# Design review: a minibinder against an Aeromicrobium HNH endonuclease

The starting design was a helical minibinder of 86 residues that rested mainly its first and third helices against the target, an HNH endonuclease from Aeromicrobium. All structures and binding outcomes described here were computed, not measured.

Target sequence, possibly a single domain: MSTTSRFSEETRAVILARAGYCCELCGRSSRIWSGWSVHHRRPARMGGDRRPETRGAANGVLLCGSGVDGCHGWIESHPAEARGKGLILRRDEIPAEVVVELKRGAVLLDDRGGFELAA

Starting design: SLRAAHEFFSDEDFEEELKMFLFVVLYELEKAKERGEKVSRRILRQLFKKLIRAAKKIGDKKLLKEIKRKRKESFKKYAPLLVDNQ

The two are predicted to dock like this:
């Protein structure tokens, strides 16, 4: 992923705090993780994505795993289901406007580290 | 909360994400202030000790100076929130 699409360290901190330092999909704490990542719901194209919401907190979800295990690995191996949960977005979708299904429930995320229950 | 952040930063990932963890500490302090919540002085002191130790270990002198500056500012700015018995 290009540097123009990476979350800033400040945004990563906001996402971790929103998550309560637990995986947002399964709810498990970091003590048992083999790794973790801040997942981009709407991925950047080759060459990056200059739209500011790509780097915003609503586009990020804290996941356990390192791409082959945990919830990060689950998303990689189950893209259709992940899309159905709002964890993988189309290029024309705005993250703050699409419901994502997390352990805490179905929510709308904002770019300031907040969320609102959608159900 | 700062307590949950303190538990999260107890492994070697803390050193690899040092600047992010500084922002976590500052963000949680500001949230506690907004919510009218008290913060353990001991936990805040311990978090900054971890940050300083990690900055020294990786040899990033610029980041070490920034962390020390933020520690001084934080204890001053958030003094009304700090309690000794949490």
């Amino acid at each position: 992923m290009s540097t123009t699409s990476r979350f800033s360290e400040e945004t990563r901190a906001v996402i971790l705090a929103r998550a309560g330092y637990c995986c947002e999909l399964c709810g498990r704490s970091s003590r048992i993780w083999s790794g973790w990542s801040v997942h981009h719901r709407r991925p950047a194209r080759m060459g990056g994505d200059r739209r500011p919401e790509t780097r915003g907190a609503a586009n990020g979800v804290l996941l356990c795993g390192s791409g082959v295990d945990g919830c990060h690995g689950w998303i990689e191996s189950h893209p259709a289901e992940a899309r159905g949960k709002g964890l993988i977005l189309r290029r024309d979708e705005i993250p703050a406007e699409v419901v994502v299904e997390l352990k805490r429930g179905a929510v709308l995320l904002d770019d300031r580290g907040g969320f609102e229950l959608a159900a | 909360s700062l307590r949950a952040a303190h538990e999260f930063f107890s492994d070697e990932d803390f050193e690899e994400e040092l600047k992010m963890f500084l922002f976590v500490v500052l963000y949680e302090l500001e949230k506690a202030k907004e919510r009218g919540e008290k913060v353990s002085r001991r936990i805040l002191r311990q978090l900054f000790k971890k940050l300083i130790r990690a900055a020294k270990k990786i040899g990033d002198k610029k980041l070490l100076k920034e962390i020390k500056r933020k520690r001084k500012e934080s204890f001053k700015k958030y003094a009304p929130l700090l309690v000794d018995n949490q």

On the binder's first helix, Ala4 and Ala5 lay against target Tyr21, Glu7 formed a salt bridge with target Arg31, and Phe8 sat among target Leu16, Tyr21, Ser30, Trp33 and Trp36. Glu17, in a binder loop, paired with target Arg12. The third helix laid Met20, Phe23, Val24 and Tyr27 along the target's helical stretch from Glu9 to Ala17, while binder Glu28 hydrogen-bonded to target Tyr21.

Each round mutated the template, meaning the best design so far, and was judged against it. Residues belong to the binder unless marked as the target's.

## Round 1: positions 23 and 28

Mutating phenylalanine 23 to tryptophan and glutamate 28 to phenylalanine ranked far lower, and the starting design remained the template. No reliable complex emerged. The pair put a larger ring beside target Glu9 and Glu10 and removed the group that hydrogen-bonded to target Tyr21; either could have been responsible.

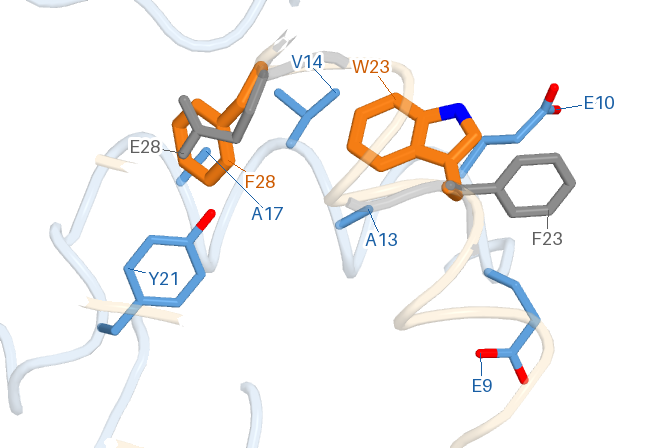
Phenylalanine 23 to tryptophan and glutamate 28 to phenylalanine, overlaid on the template's pose, with old side chains gray, new ones orange and target residues, including Glu9, Glu10 and Tyr21, blue. In every panel, a dashed line is a polar contact in that particular model; the text counts only contacts that most of the models share.

## Round 2: position 23

Phenylalanine 23 to alanine was computed to be favorable and entered the template. Alanine still touched target Glu9 but no longer target Glu10, and Met20 lost contact with target Ala13. Improvement despite these losses suggested that an aromatic ring fitted poorly against this acidic part of the target helix.

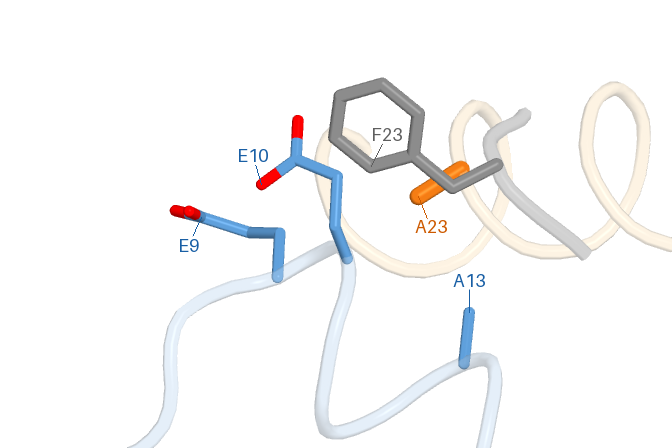
Phenylalanine 23 to alanine, beside target Glu9, Glu10 and Ala13.

## Round 3: positions 5 and 24

Alanine 5 to methionine with valine 24 to alanine ranked higher, and both were carried forward. Met5 stayed on target Tyr21, while the smaller Ala24 left that ring and kept target Ala13. Phe8 traded target Leu16 and Trp36 for target Ser29 and a backbone hydrogen bond to target Ser30. Phe9 reached target Tyr21 as Ala4 left it. This repacking may have explained the gain, though neither mutation was tested alone.

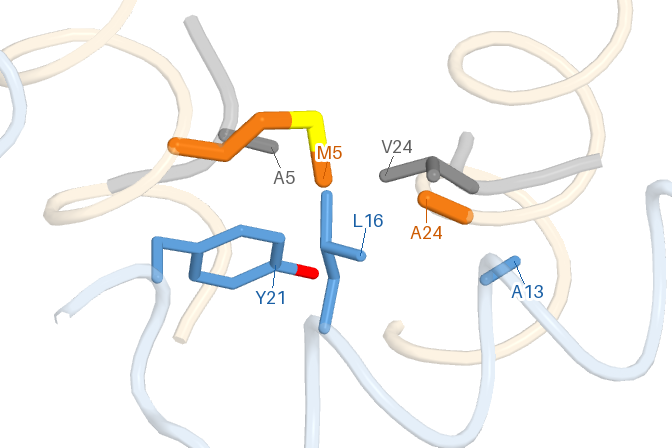
Valine 24 to alanine and alanine 5 to methionine, with target Ala13, Leu16 and Tyr21.

## Round 4: position 8

Predicted affinity decreased sharply with phenylalanine 8 to asparagine, which was discarded. Phe8 had nestled against target Tyr21, Cys22 and Ser29, and without it the binder could not be placed with confidence. A small polar amide probably could not replace the ring's broad nonpolar surface.

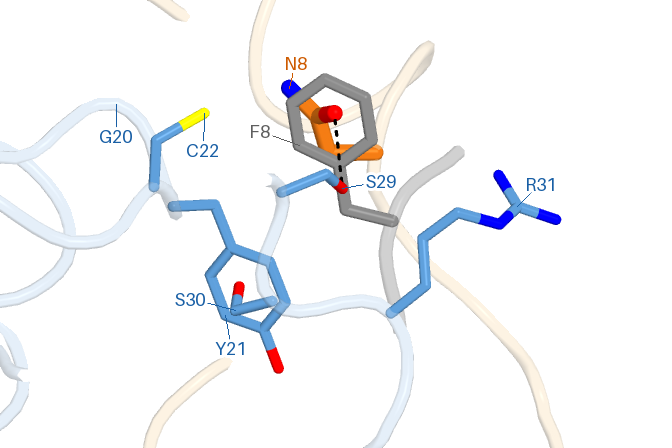
Phenylalanine 8 to asparagine, near target Tyr21, Cys22, Ser29 and Ser30.

## Round 5: positions 13 and 20

Aspartate 13 to valine plus methionine 20 to asparagine was predicted to be severely damaging, so the template stood. The variant had no dependable binding mode. Asp13 had only grazed target Trp36, whereas Met20 had lain across target Arg12, Ala13 and Leu16. Losing that long nonpolar side chain seemed the likelier cause, though it was not isolated.

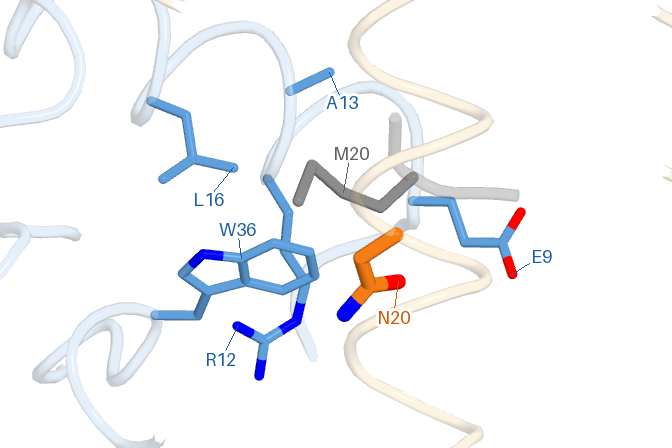
Methionine 20 to asparagine, facing target Arg12, Ala13 and Leu16.

## Round 6: positions 1 and 28

Serine 1 to leucine with glutamate 28 to arginine underperformed badly in silico and was dropped. Its placement on the target was uncertain. Ser1 had hardly reached target Tyr21, but Glu28 had both leaned on that residue and hydrogen-bonded to it. Arginine reverses the charge and cannot accept a hydrogen bond as a carboxylate does, which may have mattered most.

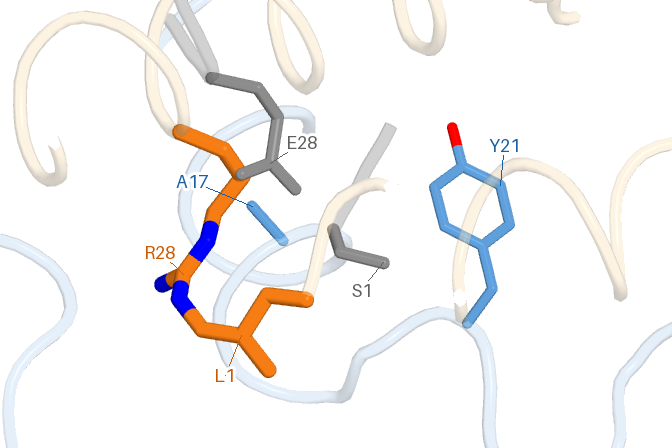
Glutamate 28 to arginine and serine 1 to leucine, with target Ala17 and Tyr21.

## Round 7: positions 20 and 28

Methionine 20 to valine and glutamate 28 to tyrosine together ranked far lower, and neither was kept. Val20 touched target Glu9 and Arg12 but missed target Ala13 and Leu16, while Tyr28 found no lasting partner. Although Glu7 gained a salt bridge to target Arg31, Phe8 lost its backbone hydrogen bond and Phe9 left target Tyr21. Changes on the third helix thus appeared to unsettle the first.

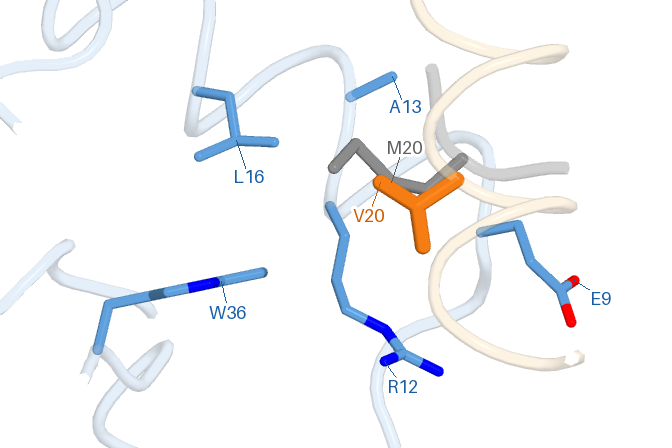
Methionine 20 to valine, near target Glu9, Arg12, Ala13 and Leu16.

## Round 8: positions 9 and 27

The pairing of phenylalanine 9 to leucine and tyrosine 27 to phenylalanine was computed to be highly unfavorable and was set aside. Leu9 retained target Tyr21 but lost target Ser30 and Trp33. Phe27 still covered target Val14 and Ala17 but, lacking a hydroxyl, made no hydrogen bond to the backbone of target Arg112. Each conservative-looking swap removed something that may have been important.

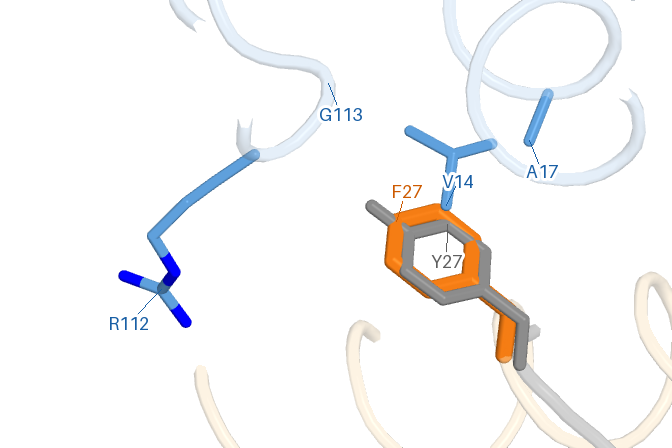
Tyrosine 27 to phenylalanine, with target Val14, Ala17 and Arg112.

## Round 9: positions 5 and 23

With methionine 5 to arginine and alanine 23 to glycine, predicted affinity decreased steeply, leaving the template unchanged. No convincing bound arrangement was found. Arginine brought a charge where Met5 had met target Tyr21, and glycine removed the methyl group that in this template touched target Glu10. Glycine may also have loosened the helix.

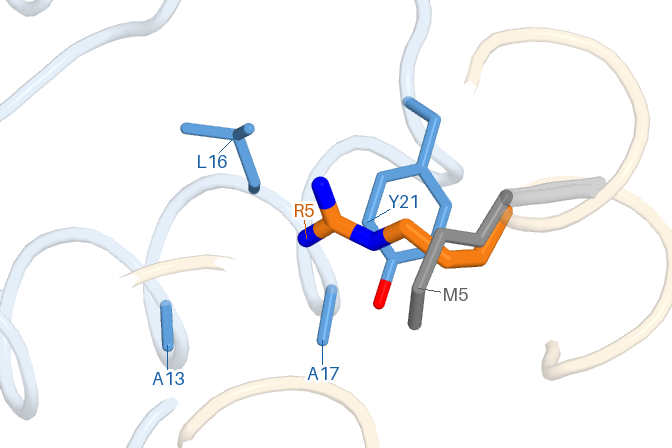
Methionine 5 to arginine, overlaid on the template's pose near target Leu16 and Tyr21.

## Round 10: positions 17 and 28

Glutamate 17 to tryptophan with glutamate 28 to asparagine ranked far below the template and was not retained. The complex was poorly defined. Tryptophan removed a negative charge close to target Glu9, but could not form the salt bridge to target Arg12. The shorter Asn28 may also have failed to reach target Tyr21.

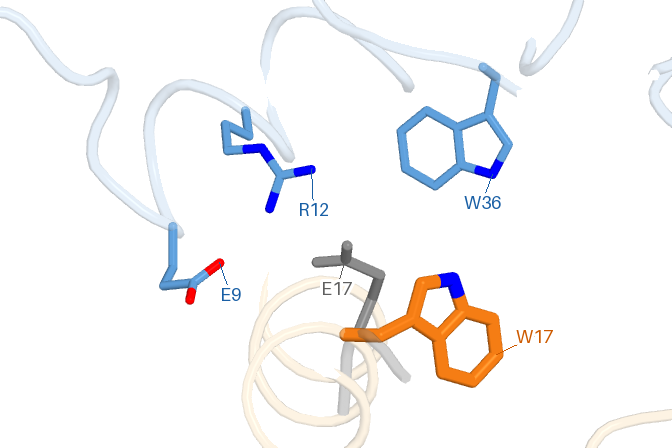
Glutamate 17 to tryptophan, overlaid on the template's pose beside target Glu9, Arg12 and Trp36.

## Round 11: positions 5 and 24

Methionine 5 to alanine and alanine 24 to isoleucine jointly underperformed in silico, and the template held. Ile24 and Ala4 reached target Tyr21, Phe9 left it, and Phe8 returned to target Leu16, giving up its backbone hydrogen bond. This largely undid the repacking of round 3, supporting the pairing of a long residue at 5 with a small one at 24.

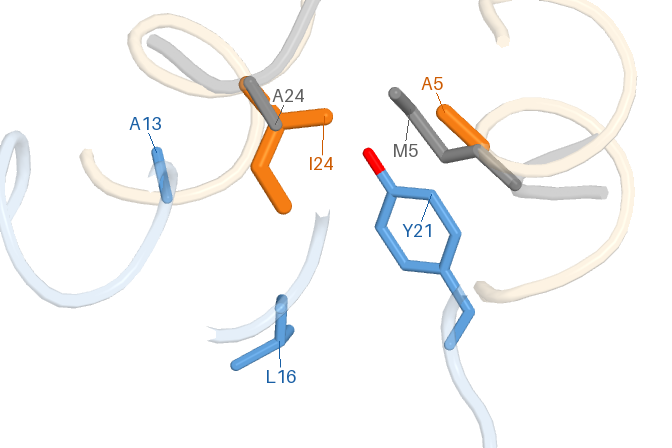
Alanine 24 to isoleucine and methionine 5 to alanine, with target Ala13, Leu16 and Tyr21.

## Round 12: positions 8 and 13

Phenylalanine 8 to tyrosine plus aspartate 13 to leucine was predicted to be very damaging and went no further. There was no trustworthy structure to explain why. The added hydroxyl may have fitted poorly near target Cys22 and Ser29, or leucine may have disturbed the second helix near target Trp36.

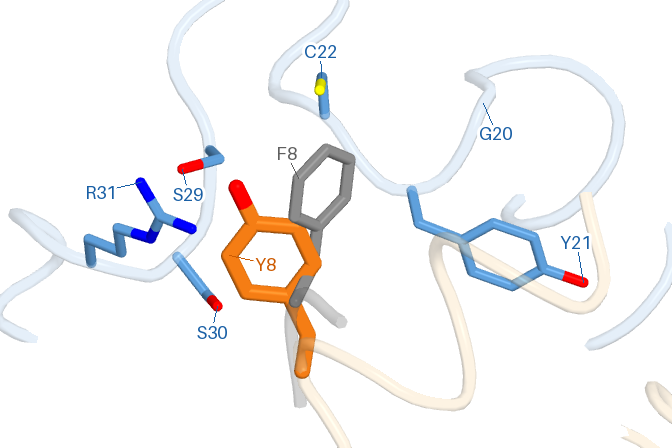
Phenylalanine 8 to tyrosine, overlaid on the template's pose among target Tyr21, Cys22, Ser29 and Ser30.

## Round 13: positions 4 and 17

Alanine 4 to tryptophan with glutamate 17 to arginine was computed to be strongly unfavorable and was discarded. The binder's position was unresolved. Arginine would have faced target Arg12, turning attraction into repulsion, while tryptophan may have crowded a spot where Ala4 had only brushed target Gly20 and Tyr21.

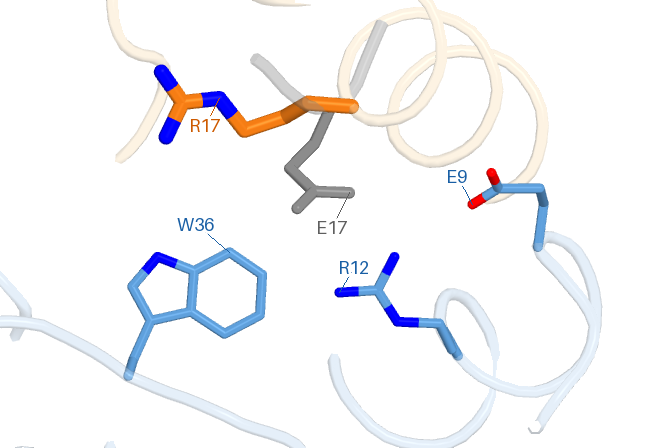
Glutamate 17 to arginine, overlaid on the template's pose beside target Glu9, Arg12 and Trp36.

## Round 14: positions 8 and 20

A variant carrying phenylalanine 8 to proline and methionine 20 to phenylalanine ranked far lower and was dropped. It could not be reliably seated on the target. Proline removed the ring beside target Tyr21 and probably strained the first helix. Rigid phenylalanine may also have followed target Arg12, Ala13 and Leu16 less closely than flexible methionine.

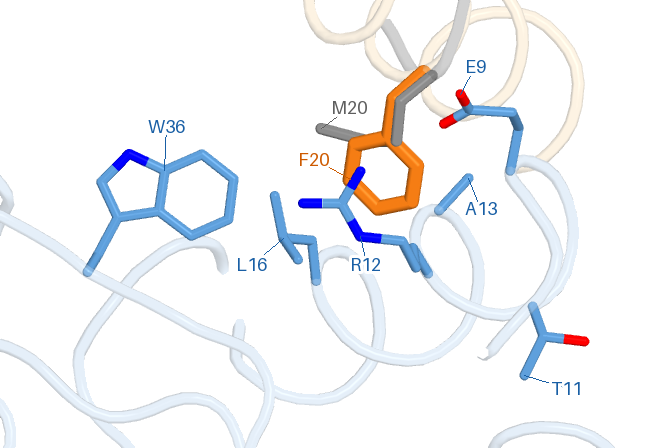
Methionine 20 to phenylalanine, overlaid on the template's pose against target Arg12, Ala13 and Leu16.

## Round 15: positions 19 and 27

Lysine 19 to serine with tyrosine 27 to tryptophan greatly decreased predicted affinity, so neither was adopted. Ser19 scarcely reached target Glu9, where lysine had offered packing and an opposite charge. Trp27 kept target Val14 but lost target Ala17 and the hydrogen bond to target Arg112. A new contact between Met20 and target Trp36 evidently did not compensate.

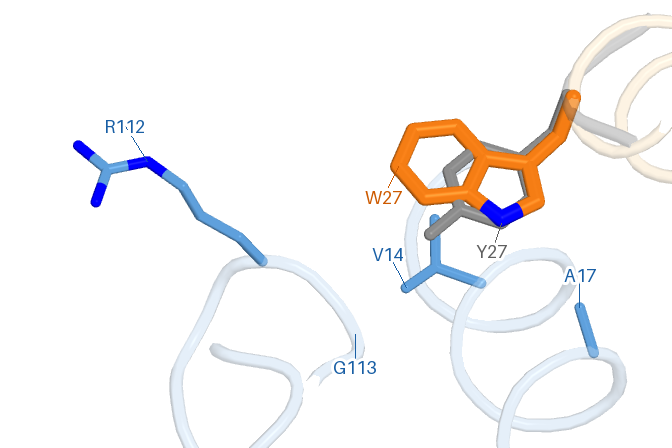
Tyrosine 27 to tryptophan, with target Val14, Ala17 and Arg112.

## Round 16: positions 23 and 81

Alanine 23 to isoleucine with leucine 81 to isoleucine was predicted to be advantageous and became the template. Ile23 spanned target Glu9, Glu10 and Ala13, where alanine had touched only target Glu10. Ala4 gained target Tyr21, Phe8 target Arg31 and Phe9 target Leu16, and Glu17 no longer lay close to target Glu9. Tyr27 lost its hydrogen bond to target Arg112, suggesting that bond was dispensable. Position 81 made no persistent target contact before or after, so Ile23 was the likelier, though unproven, contributor.

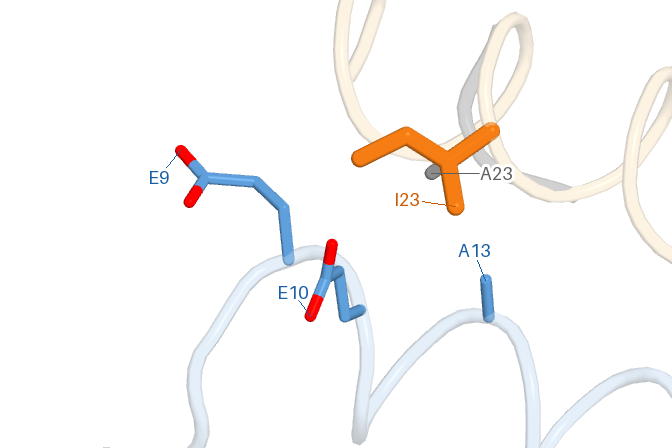
Alanine 23 to isoleucine, beside target Glu9, Glu10 and Ala13.

## Round 17: positions 8 and 23

Phenylalanine 8 to methionine and isoleucine 23 to alanine together ranked lower and were not kept. Met8 preserved the backbone hydrogen bond and contact with target Tyr21 and Ser29, but lost target Cys22 and Arg31. Ala23 reached only target Glu10, and Asp13 lost a hydrogen bond to target Trp36. Reduced packing at either mutated site could have explained the decline.

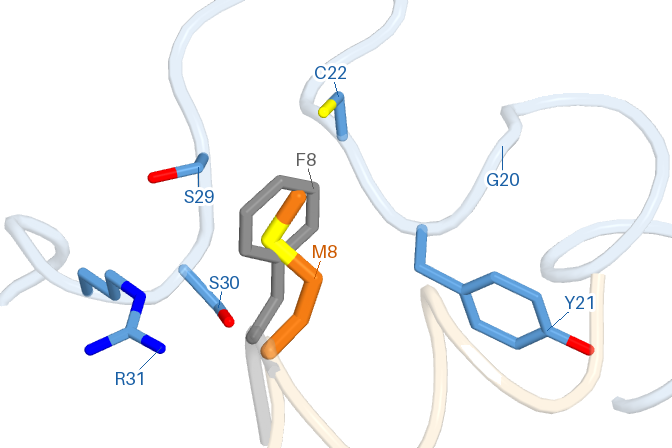
Phenylalanine 8 to methionine, among target Tyr21, Cys22, Ser29, Ser30 and Arg31.

## Round 18: positions 5 and 6

Methionine 5 to alanine with histidine 6 to leucine underperformed by a wide margin in silico, and the template stayed. Ala5 still touched target Tyr21, and neither residue at 6 consistently met the target. However, Ala4 left target Tyr21, and Phe8 shifted from target Cys22 and Ser29 toward target Leu16 and Trp36. The similar shift in round 11 suggested that Met5 helped position Phe8.

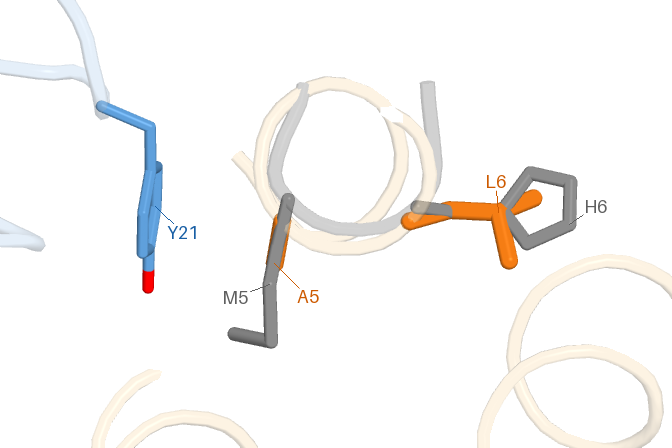
Methionine 5 to alanine and histidine 6 to leucine, with target Tyr21.

## Round 19: positions 1 and 5

Serine 1 to methionine plus methionine 5 to isoleucine was computed to be unfavorable and was set aside. Met1 settled against target Gly20 and Tyr21, and Ile5 kept target Tyr21. Meanwhile Phe8 lost target Arg31 and Ala24 lost target Ala13, which may have outweighed the added packing at the terminus.

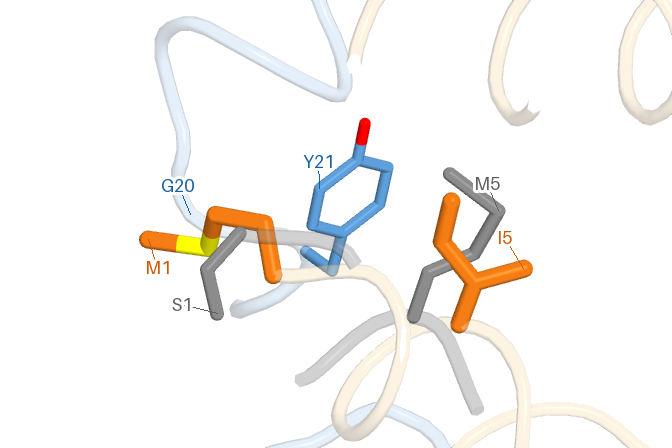
Serine 1 to methionine and methionine 5 to isoleucine, with target Gly20 and Tyr21.

## The final design

The best design came from round 16. It ranked far higher than the start, with a confidently predicted interface. Its net mutations were alanine 5 to methionine, phenylalanine 23 to isoleucine, valine 24 to alanine and leucine 81 to isoleucine.

Final sequence: SLRAMHEFFSDEDFEEELKMFLIAVLYELEKAKERGEKVSRRILRQLFKKLIRAAKKIGDKKLLKEIKRKRKESFKKYAPILVDNQ

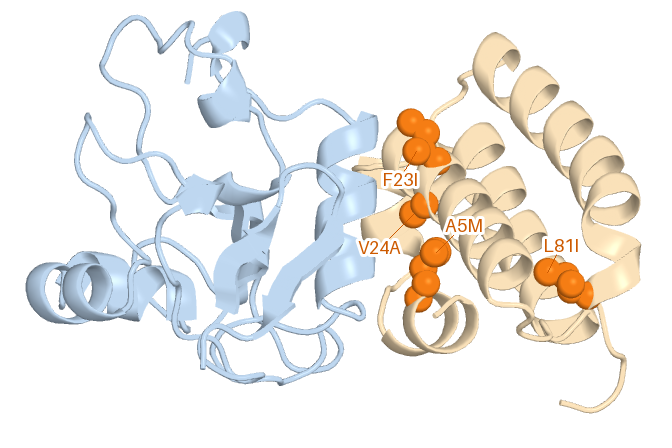
The final complex, with the target pale blue, the binder pale orange and side chains that differ from the start as orange spheres.

## What this target wants from a binder

The predictions favored surrounding target Tyr21 with a long nonpolar Met5, aromatic Phe8 and Phe9, and a hydrogen-bonding Glu28. Phe8 also engaged the target loop from Ser29 to Arg31, while Phe9 reached target Leu16, Trp33 and Trp36.

Along the target helix, they favored flexible Met20, aliphatic Ile23, small Ala24, and Tyr27 over target Val14 and Ala17. Polar partners completed the site: Glu17 with target Arg12, Lys19 beside target Glu9, and Asp13 with target Trp36.

The clearest things to avoid were asparagine at 8 and phenylalanine at 23, each isolated by a single mutation. Paired mutations argued less directly against shortening or charging Met5, enlarging Ala24, or replacing Phe9, Asp13, Glu17, Met20, Tyr27 or Glu28. Overall, the predictions favored side chains sized to their sites, and added contact did not help when the packing around Phe8 suffered.